The binder covered a patch of a transglutaminase domain-containing protein from Eubacteriales, where a helix with exposed methionine and aromatic side chains lay beside a charged loop. The starting design was an 83-residue helical minibinder. All structures and binding effects described here were computed, and none was measured.

Target sequence, possibly one domain of the protein: MDLIQRNKDASYLKFDKYVNYDDPAVKAKAFELTKGLTEPIDKIEKIYYFVRDEIYHTWDTKDDIITISASDVLEKKTGMSYAKANLLAALMRANGIYTGFCYQRIKHFSSSNKLALHALNAVYEPNLKRWVRLDARGNNYEFNADFSLNERNLGYKIRPELGEFEFNDLIAVPLPSTMAALERNTNAMYMFFNDLPDYDS

Starting binder: MNKEVWDVLESLKQEFLASIDIKSEEEYRKYVRALNAVRYVMQQKAQDYPNLSEEERKEYLKKLRKAARKKFSEVVKELEEER

Predicted starting complex, target first:
Amino acid sequence: MDLIQRNKDASYLKFDKYVNYDDPAVKAKAFELTKGLTEPIDKIEKIYYFVRDEIYHTWDTKDDIITISASDVLEKKTGMSYAKANLLAALMRANGIYTGFCYQRIKHFSSSNKLALHALNAVYEPNLKRWVRLDARGNNYEFNADFSLNERNLGYKIRPELGEFEFNDLIAVPLPSTMAALERNTNAMYMFFNDLPDYDS
Amino acid sequence: MNKEVWDVLESLKQEFLASIDIKSEEEYRKYVRALNAVRYVMQQKAQDYPNLSEEERKEYLKKLRKAARKKFSEVVKELEEER
Repeated sequence: MDLIQRNKDASYLKFDKYVNYDDPAVKAKAFELTKGLTEPIDKIEKIYYFVRDEIYHTWDTKDDIITISASDVLEKKTGMSYAKANLLAALMRANGIYTGFCYQRIKHFSSSNKLALHALNAVYEPNLKRWVRLDARGNNYEFNADFSLNERNLGYKIRPELGEFEFNDLIAVPLPSTMAALERNTNAMYMFFNDLPDYDS
Repeated sequence: MNKEVWDVLESLKQEFLASIDIKSEEEYRKYVRALNAVRYVMQQKAQDYPNLSEEERKEYLKKLRKAARKKFSEVVKELEEER
């Protein structure tokens, strides 16, 4: 997919309150993961699998906890896609890897059975000289994503007949409506059933 | 989402959590996840609840409380035996 970069290059390396790789624990994890690796692709792959496999998706474990910032996700080892994307971006950016946020509109498997935003990331691969989307949501019996430079394994197959679609915008900060949804909720199960953001929200 | 179904299941979950001498945040989350896994099934089965008459809703909630109490009790017993 051809992504439209919405921000200047430097923005995709910045930290902020959500992508908070100035946090000592996040920084330490970022360096631990890439210790001894020199090639960008190896660092990207190692960080991708850490977030995909070592951080639970909150829906899959049915946890109540809401996590938001990268440091919060790392500490609690759980998050929704919105929060896990913050951690992926933080660990990548701490390693000097340009990383942004992308969104899909999907019919979630939650009890709401409503269309909602799904968050994922894109990284800039300097040898290919292009953005590559990666989805570190976490795998289960219905979602299967893997590392791929040609995006063959993003996990969701978009079904336009159901109102699903992909946004080609690549943004440097997490979409404000997704952060607002996390911040106004205190129970993740409740949020999944009642208050997942859509692109109109 | 049916608020009445949510309230019944959440109230019962909190009742069971309060009955347990939970020793840590990690243990608390373990109980929460196990109870949520059971209630998720009941929540999904209740998708047609809003379409019921008031009398049918009353009977449904009565049956739901009984079933949920049984399931939550089983989950708590199993986790306590693992301690």

At the start, the binder's first helix rested W6 against target M189, Y190 and F193. Its second helix offered R29 and R33 to target D63, and N36 to the backbone of target K62. Each candidate was compared with the parent, meaning the best design up to that point. Swap positions always refer to the binder.

The first candidate, with A to V at position 37, Y to V at position 40 and E to L at position 80, showed better predicted binding. V37 settled against target K62, which alanine had only grazed. V40 kept the tyrosine's partners, target W59, K62 and F193, while position 80 stayed off the interface. Binder E25 lost its salt bridge to target K76, but R29 reached target I65, and Q44 and Q47 gained hydrogen bonds to the target's F109 backbone and S112, respectively. The compact valines may have let the second helix sit closer. This became the parent.

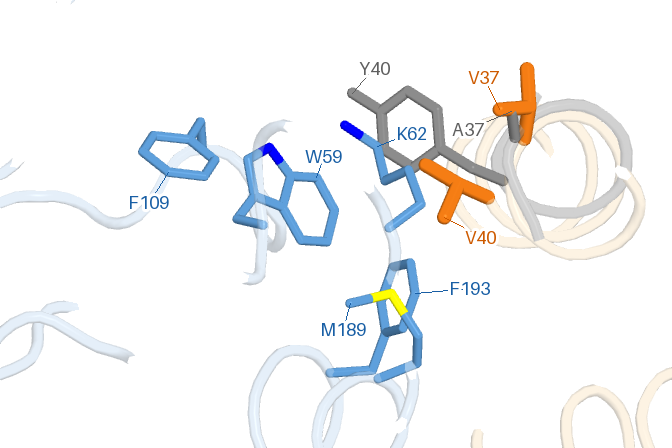
Y to V at position 40 and A to V at position 37 beside target W59, K62 and F193, with old side chains gray, new ones orange and target residues blue. Dashes in these pictures mark polar contacts in a single prediction; the text goes by what most predictions agree on, which may be fewer bonds.

The next candidate combined W to F at position 6, K to R at position 23 and Y to F at position 31, and the predicted verdict was strongly destabilizing for binding. It could not be placed reliably on the target. Only W6 had been a steady contact, lying against target N187, M189 and Y190, and the contacts did not explain so large a loss from such conservative swaps.

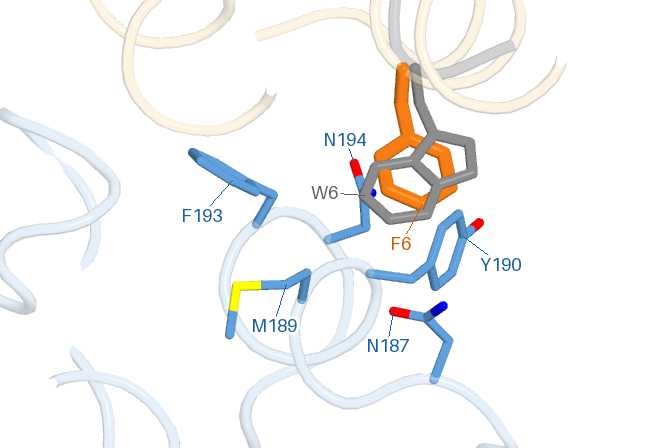
W to F at position 6, overlaid on the parent's pose, near target N187, M189 and Y190.

With W to F at position 6, Q to L at position 43 and Q to F at position 44 in place, the target was predicted to be engaged less well than by the parent. F6 kept target M189 and Y190 but not N187, and L43 still met target F193. F44 moved onto target W59, S110 and S111, but its ring could not make the glutamine's hydrogen bond to the F109 backbone. Binder Q47 also let go of target S112, so lost polar contacts were a plausible cause.

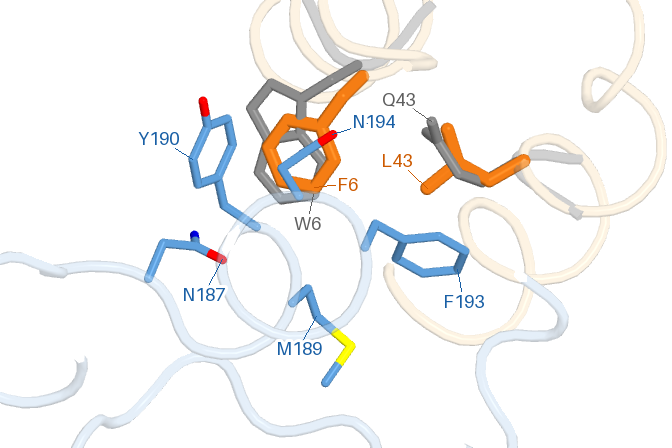
W to F at position 6 and Q to L at position 43 with target M189, Y190 and F193.

After K to I at position 3, W to L at position 6 and Q to Y at position 47, predicted binding fell sharply, and no dependable bound arrangement emerged. Leucine offered less surface than tryptophan to target M189 and Y190, and tyrosine may have been too long to reproduce Q47's bond to target S112. K3 had made no lasting contact.

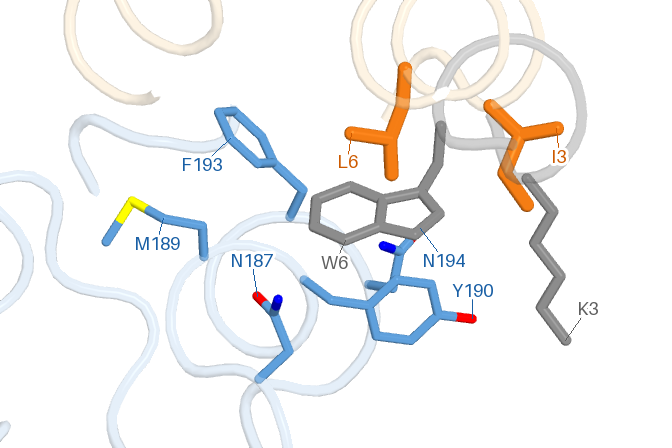
W to L at position 6 and K to I at position 3 near target M189, Y190 and N194.

Relative to the parent, K to E at position 3, R to Q at position 29 and Q to R at position 43 greatly lowered predicted affinity. The binder's placement became uncertain. Neutral glutamine could not replace R29's salt bridge to target D63, and position 43 now brought a charge beside target F193. Either could have contributed.

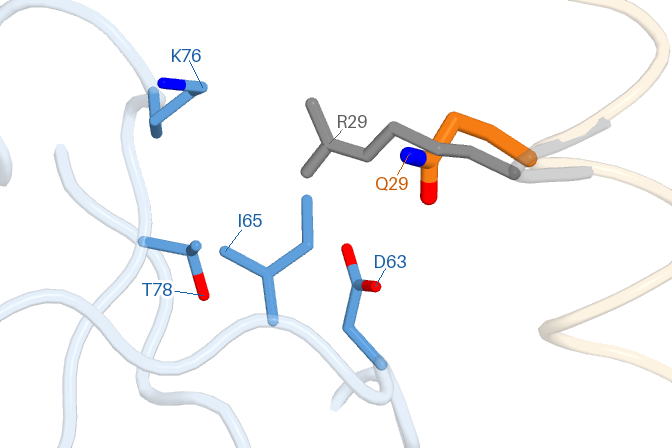
R to Q at position 29, overlaid on the parent's pose, near target D63 and I65.

Our model estimated that W to F at position 6, D to N at position 7 and R to M at position 39 boosted binding. F6 nestled among target M189, Y190 and F193, N7 brushed Y190, and M39 made no steady contact. Binder K3 gained contact with target N194 and R29 added a salt bridge to D64, while V32 and N36 lost their contacts with D64. Since F6 had also appeared in losing candidates, it could not take the credit alone. All three swaps passed into the new parent.

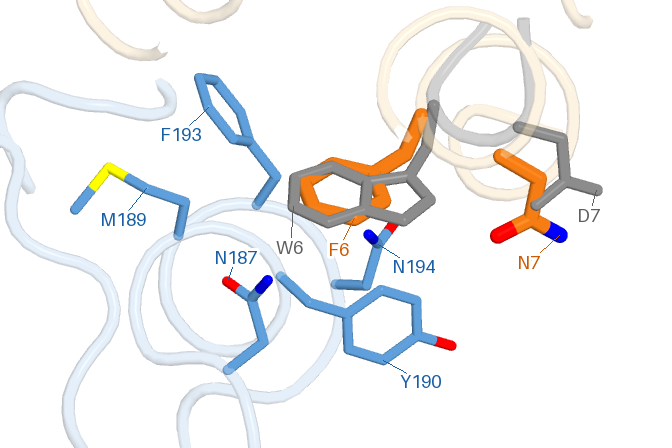
W to F at position 6 and D to N at position 7 beside target M189, Y190 and F193.

The candidate with F to W at position 6, V to A at position 37 and K to E at position 58 showed poorer predicted binding. Tryptophan touched the same target residues as phenylalanine, and position 58 lay away from the target. The clearest difference was that alanine scarcely reached target K62, suggesting that valine's extra carbons were useful against the lysine.

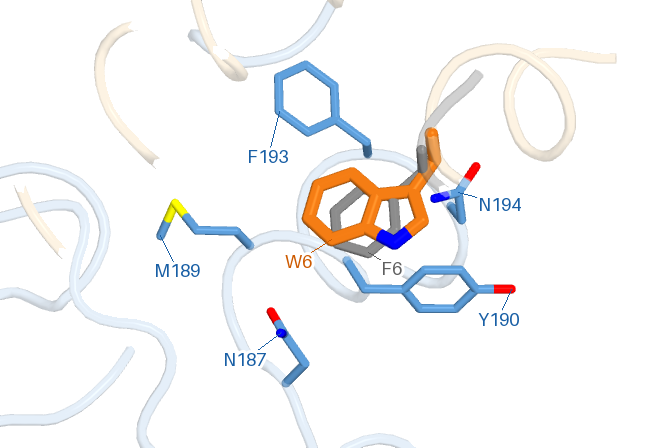
F to W at position 6 among target M189, Y190 and F193.

For K to V at position 3, R to L at position 29 and Q to H at position 44, the computed verdict was destabilizing for binding. V3 kept target N194 but lost Y190. L29 gave up the salt bridges to target D63 and D64, and H44 only skimmed target F109, without the backbone hydrogen bond. Binder N36 regained its bond to target D64, but R33 left T61 and V37 left K62, so the loosening was widespread.

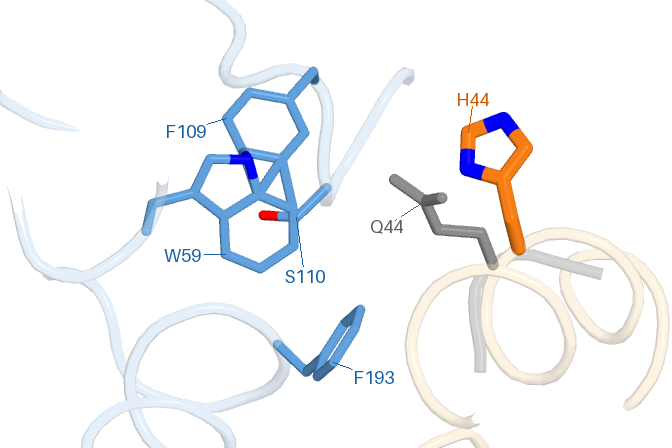
Q to H at position 44 near target W59, F109 and F193.

With E to Q at position 10, N to D at position 36 and Q to F at position 44, the target was predicted to be engaged far worse than by the parent, with no trustworthy pose. Q10 removed a negative charge near target D64, but D36 put another beside the same acidic loop. Aspartate also lacked the amide hydrogens with which N36 could bond to the target's K62 backbone, and F44 again removed the group that bonded to F109.

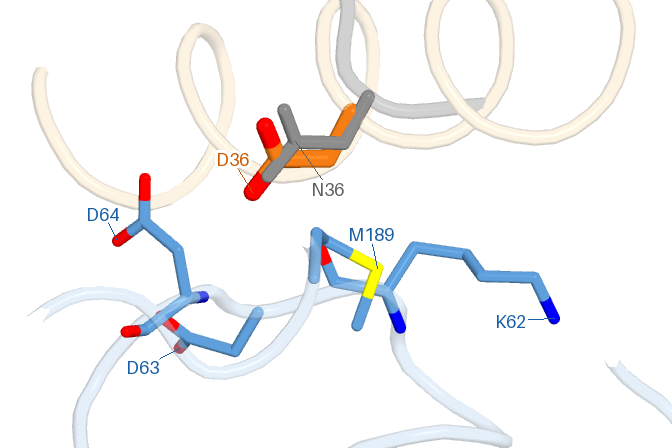
N to D at position 36, overlaid on the parent's pose, near target K62, D63 and D64.

On swapping F to Y at position 6, R to F at position 33 and Q to L at position 43, predicted binding went down. Y6 added hydrogen bonds to target N187 and the Y190 backbone, and L43 stayed on target F193. F33 lay against target T61 and K62 but could not pair with D63, and binder R29 lost its hold on D63, D64 and I65. The lost charge pairing probably outweighed the new hydrogen bonds.

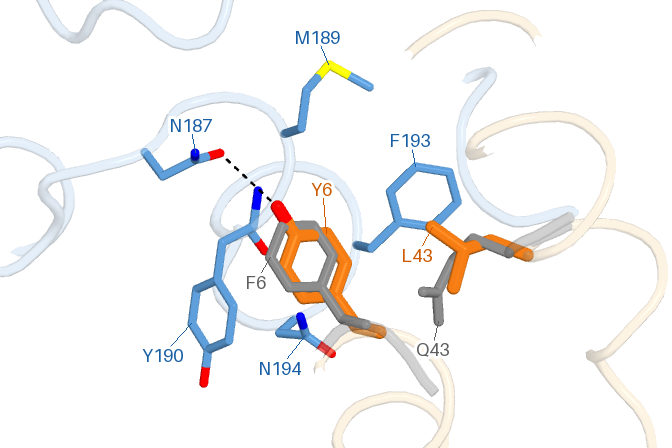
F to Y at position 6 and Q to L at position 43 with target N187, Y190 and F193.

Against the parent baseline, K to A at position 3, N to Y at position 36 and Q to R at position 43 cut predicted affinity severely, leaving the binding mode unresolved. N36 had fitted between target K62 and M189, where a tyrosine ring may have been too bulky. Alanine also removed most of the side chain that had met target Y190 and N194.

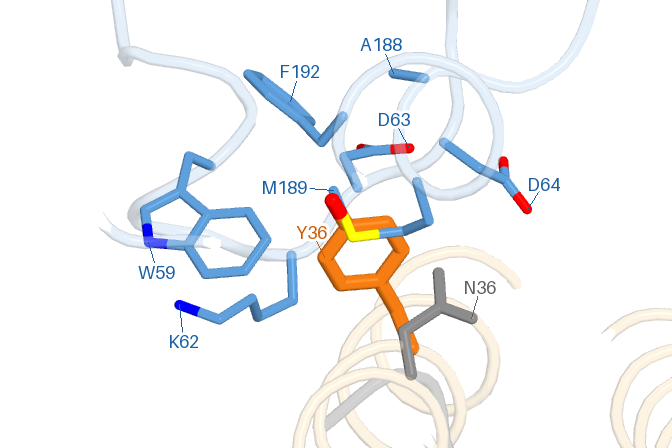
N to Y at position 36, overlaid on the parent's pose, near target K62, D64 and M189.

The model estimated that K to T at position 3, R to Y at position 29 and N to K at position 36 greatly diminished binding, and it found no convincing placement. Tyrosine removed the charge that paired with target D63 and D64. Lysine at 36 brought a positive charge near that loop, but was perhaps too long for asparagine's niche.

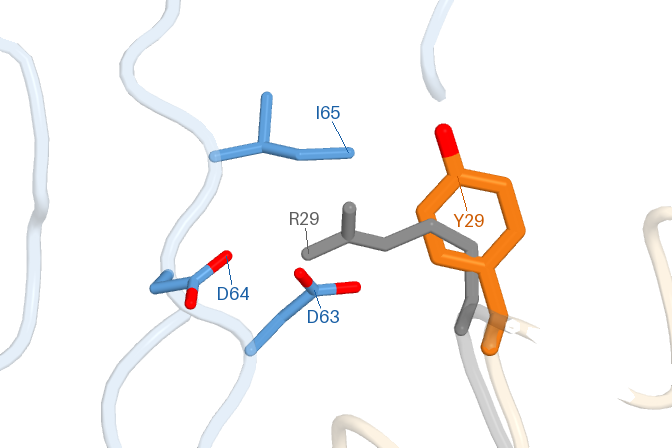
R to Y at position 29, overlaid on the parent's pose, near target D63, D64 and I65.

The candidate carrying R to K at position 29, N to W at position 36 and Q to L at position 47 showed much poorer predicted binding and could not be positioned with confidence. K29 conserved the charge, and Q47 had been only lightly touching target S112 and N113. Tryptophan crowding target K62 and M189 therefore seemed the likeliest cause.

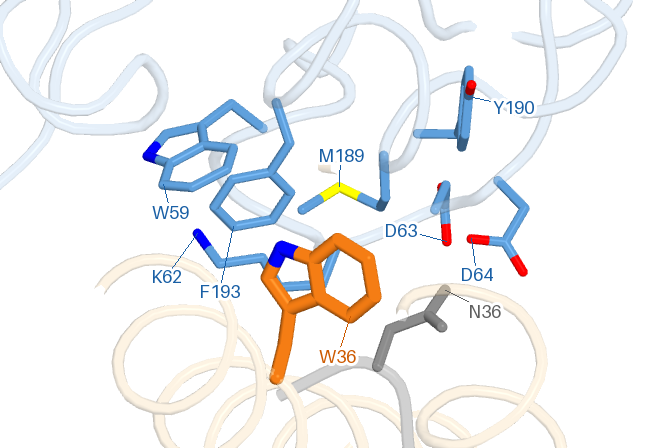
N to W at position 36 near target W59, K62 and M189.

For D to G at position 21, Q to L at position 43 and E to A at position 59, the predicted verdict was stabilizing for binding. Binder positions 21 and 59 had no regular target contact before or after. L43 met target F193 as glutamine had, plausibly giving the ring a more nonpolar partner. Unlike the earlier L43 candidates, this one kept both R33 and Q44, though the distant swaps may also have helped. It became the parent.

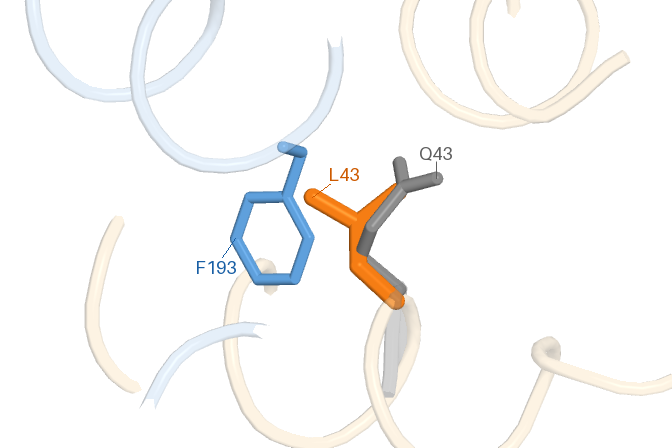
Q to L at position 43 beside target F193.

With E to Q at position 10, R to F at position 33 and N to R at position 36 in place, modelled engagement was far worse than the parent's, and the pose was unreliable. E10 had been marginal, just reaching target N187. The other swaps removed the charge by which R33 paired with target D63 and put a long side chain into N36's site, probably unsettling the grip on that loop.

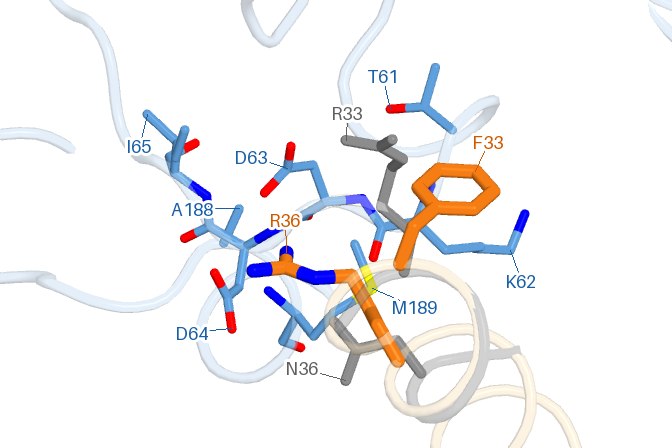
N to R at position 36 and R to F at position 33, overlaid on the parent's pose, near target K62, D63 and M189.

Following F to Y at position 6, E to F at position 10 and Q to M at position 44, predicted binding dropped. Y6 bonded to the target's Y190 backbone, while F10 only grazed N187. M44 kept target F193 but lost the F109 backbone bond, and binder R29 lost its salt bridge to target D64. Added contacts from binder V32 and N36 to target D64, and from M39 to M189, apparently did not compensate.

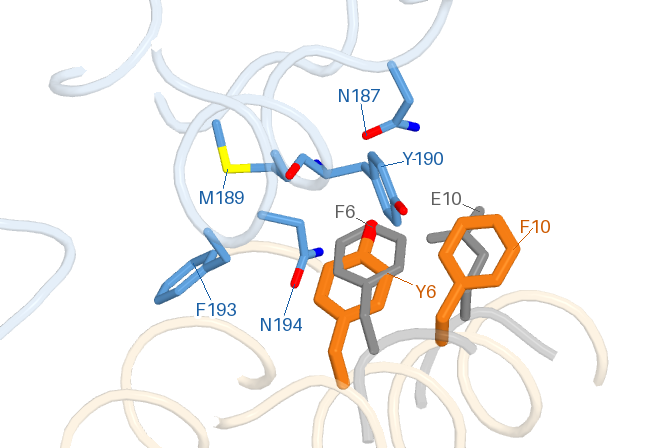
F to Y at position 6 and E to F at position 10 near target N187, M189 and Y190.

Compared with the parent, N to D at position 2, K to L at position 13 and R to K at position 33 kept predicted affinity near baseline. Position 2 remained peripheral. K33 preserved the salt bridge to target D63 without touching T61, suggesting that charge mattered most there. L13 lost the salt bridge to target D64 and binder R29 left I65, at little net cost, while V32 regained contact with D64. The parent was retained.

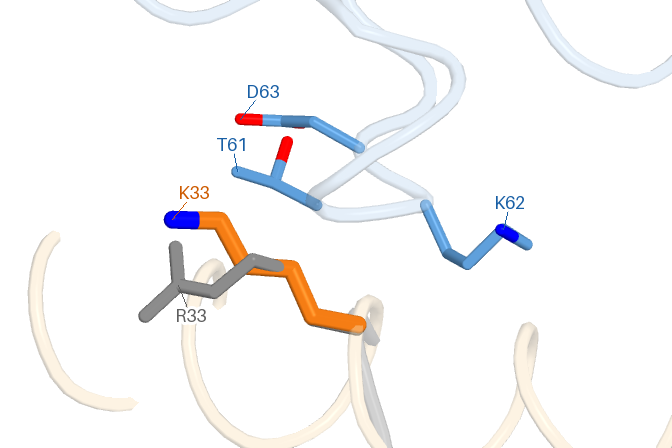
R to K at position 33 beside target T61, K62 and D63.

The best design was thus the candidate that introduced G21, L43 and A59, inheriting V37, V40, L80, F6, N7 and M39. It was predicted to bind far better than the start, with a confidently modelled interface.

Final binder: MNKEVFNVLESLKQEFLASIGIKSEEEYRKYVRALNVVMVVMLQKAQDYPNLSEEERKAYLKKLRKAARKKFSEVVKELLEER

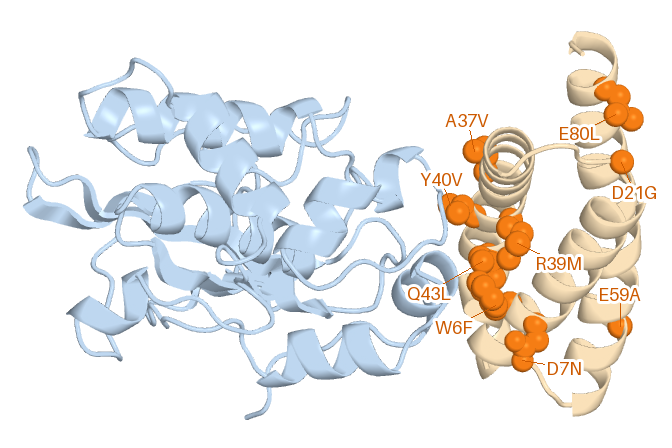
The final complex, with the target pale blue, the binder pale orange and side chains that differ from the start as orange spheres.

The predictions favored nonpolar cover for the target's exposed helix and the neighbouring W59 and K62: an aromatic ring at binder position 6 against M189 and Y190, valines at 37 and 40 against K62, and leucine at 43 against F193. At the edges, binder K3 met target Y190 and N194, and Q47 bonded to target S112. For the acidic loop at target D63 and D64, they favored arginine at binder position 29 and either arginine or lysine at 33, while K13 appeared dispensable.

They also favored keeping the binder amides that bonded to target backbone, N36 at K62 and Q44 at F109, since every candidate that replaced either was predicted to bind worse. Swaps always came in groups, so these assignments remained inferences. The changes that the predictions argued against were a bulky or charged residue at 36, a neutral one at 29 or 33, arginine at 43, and trading Q44's hydrogen bond for extra nonpolar surface.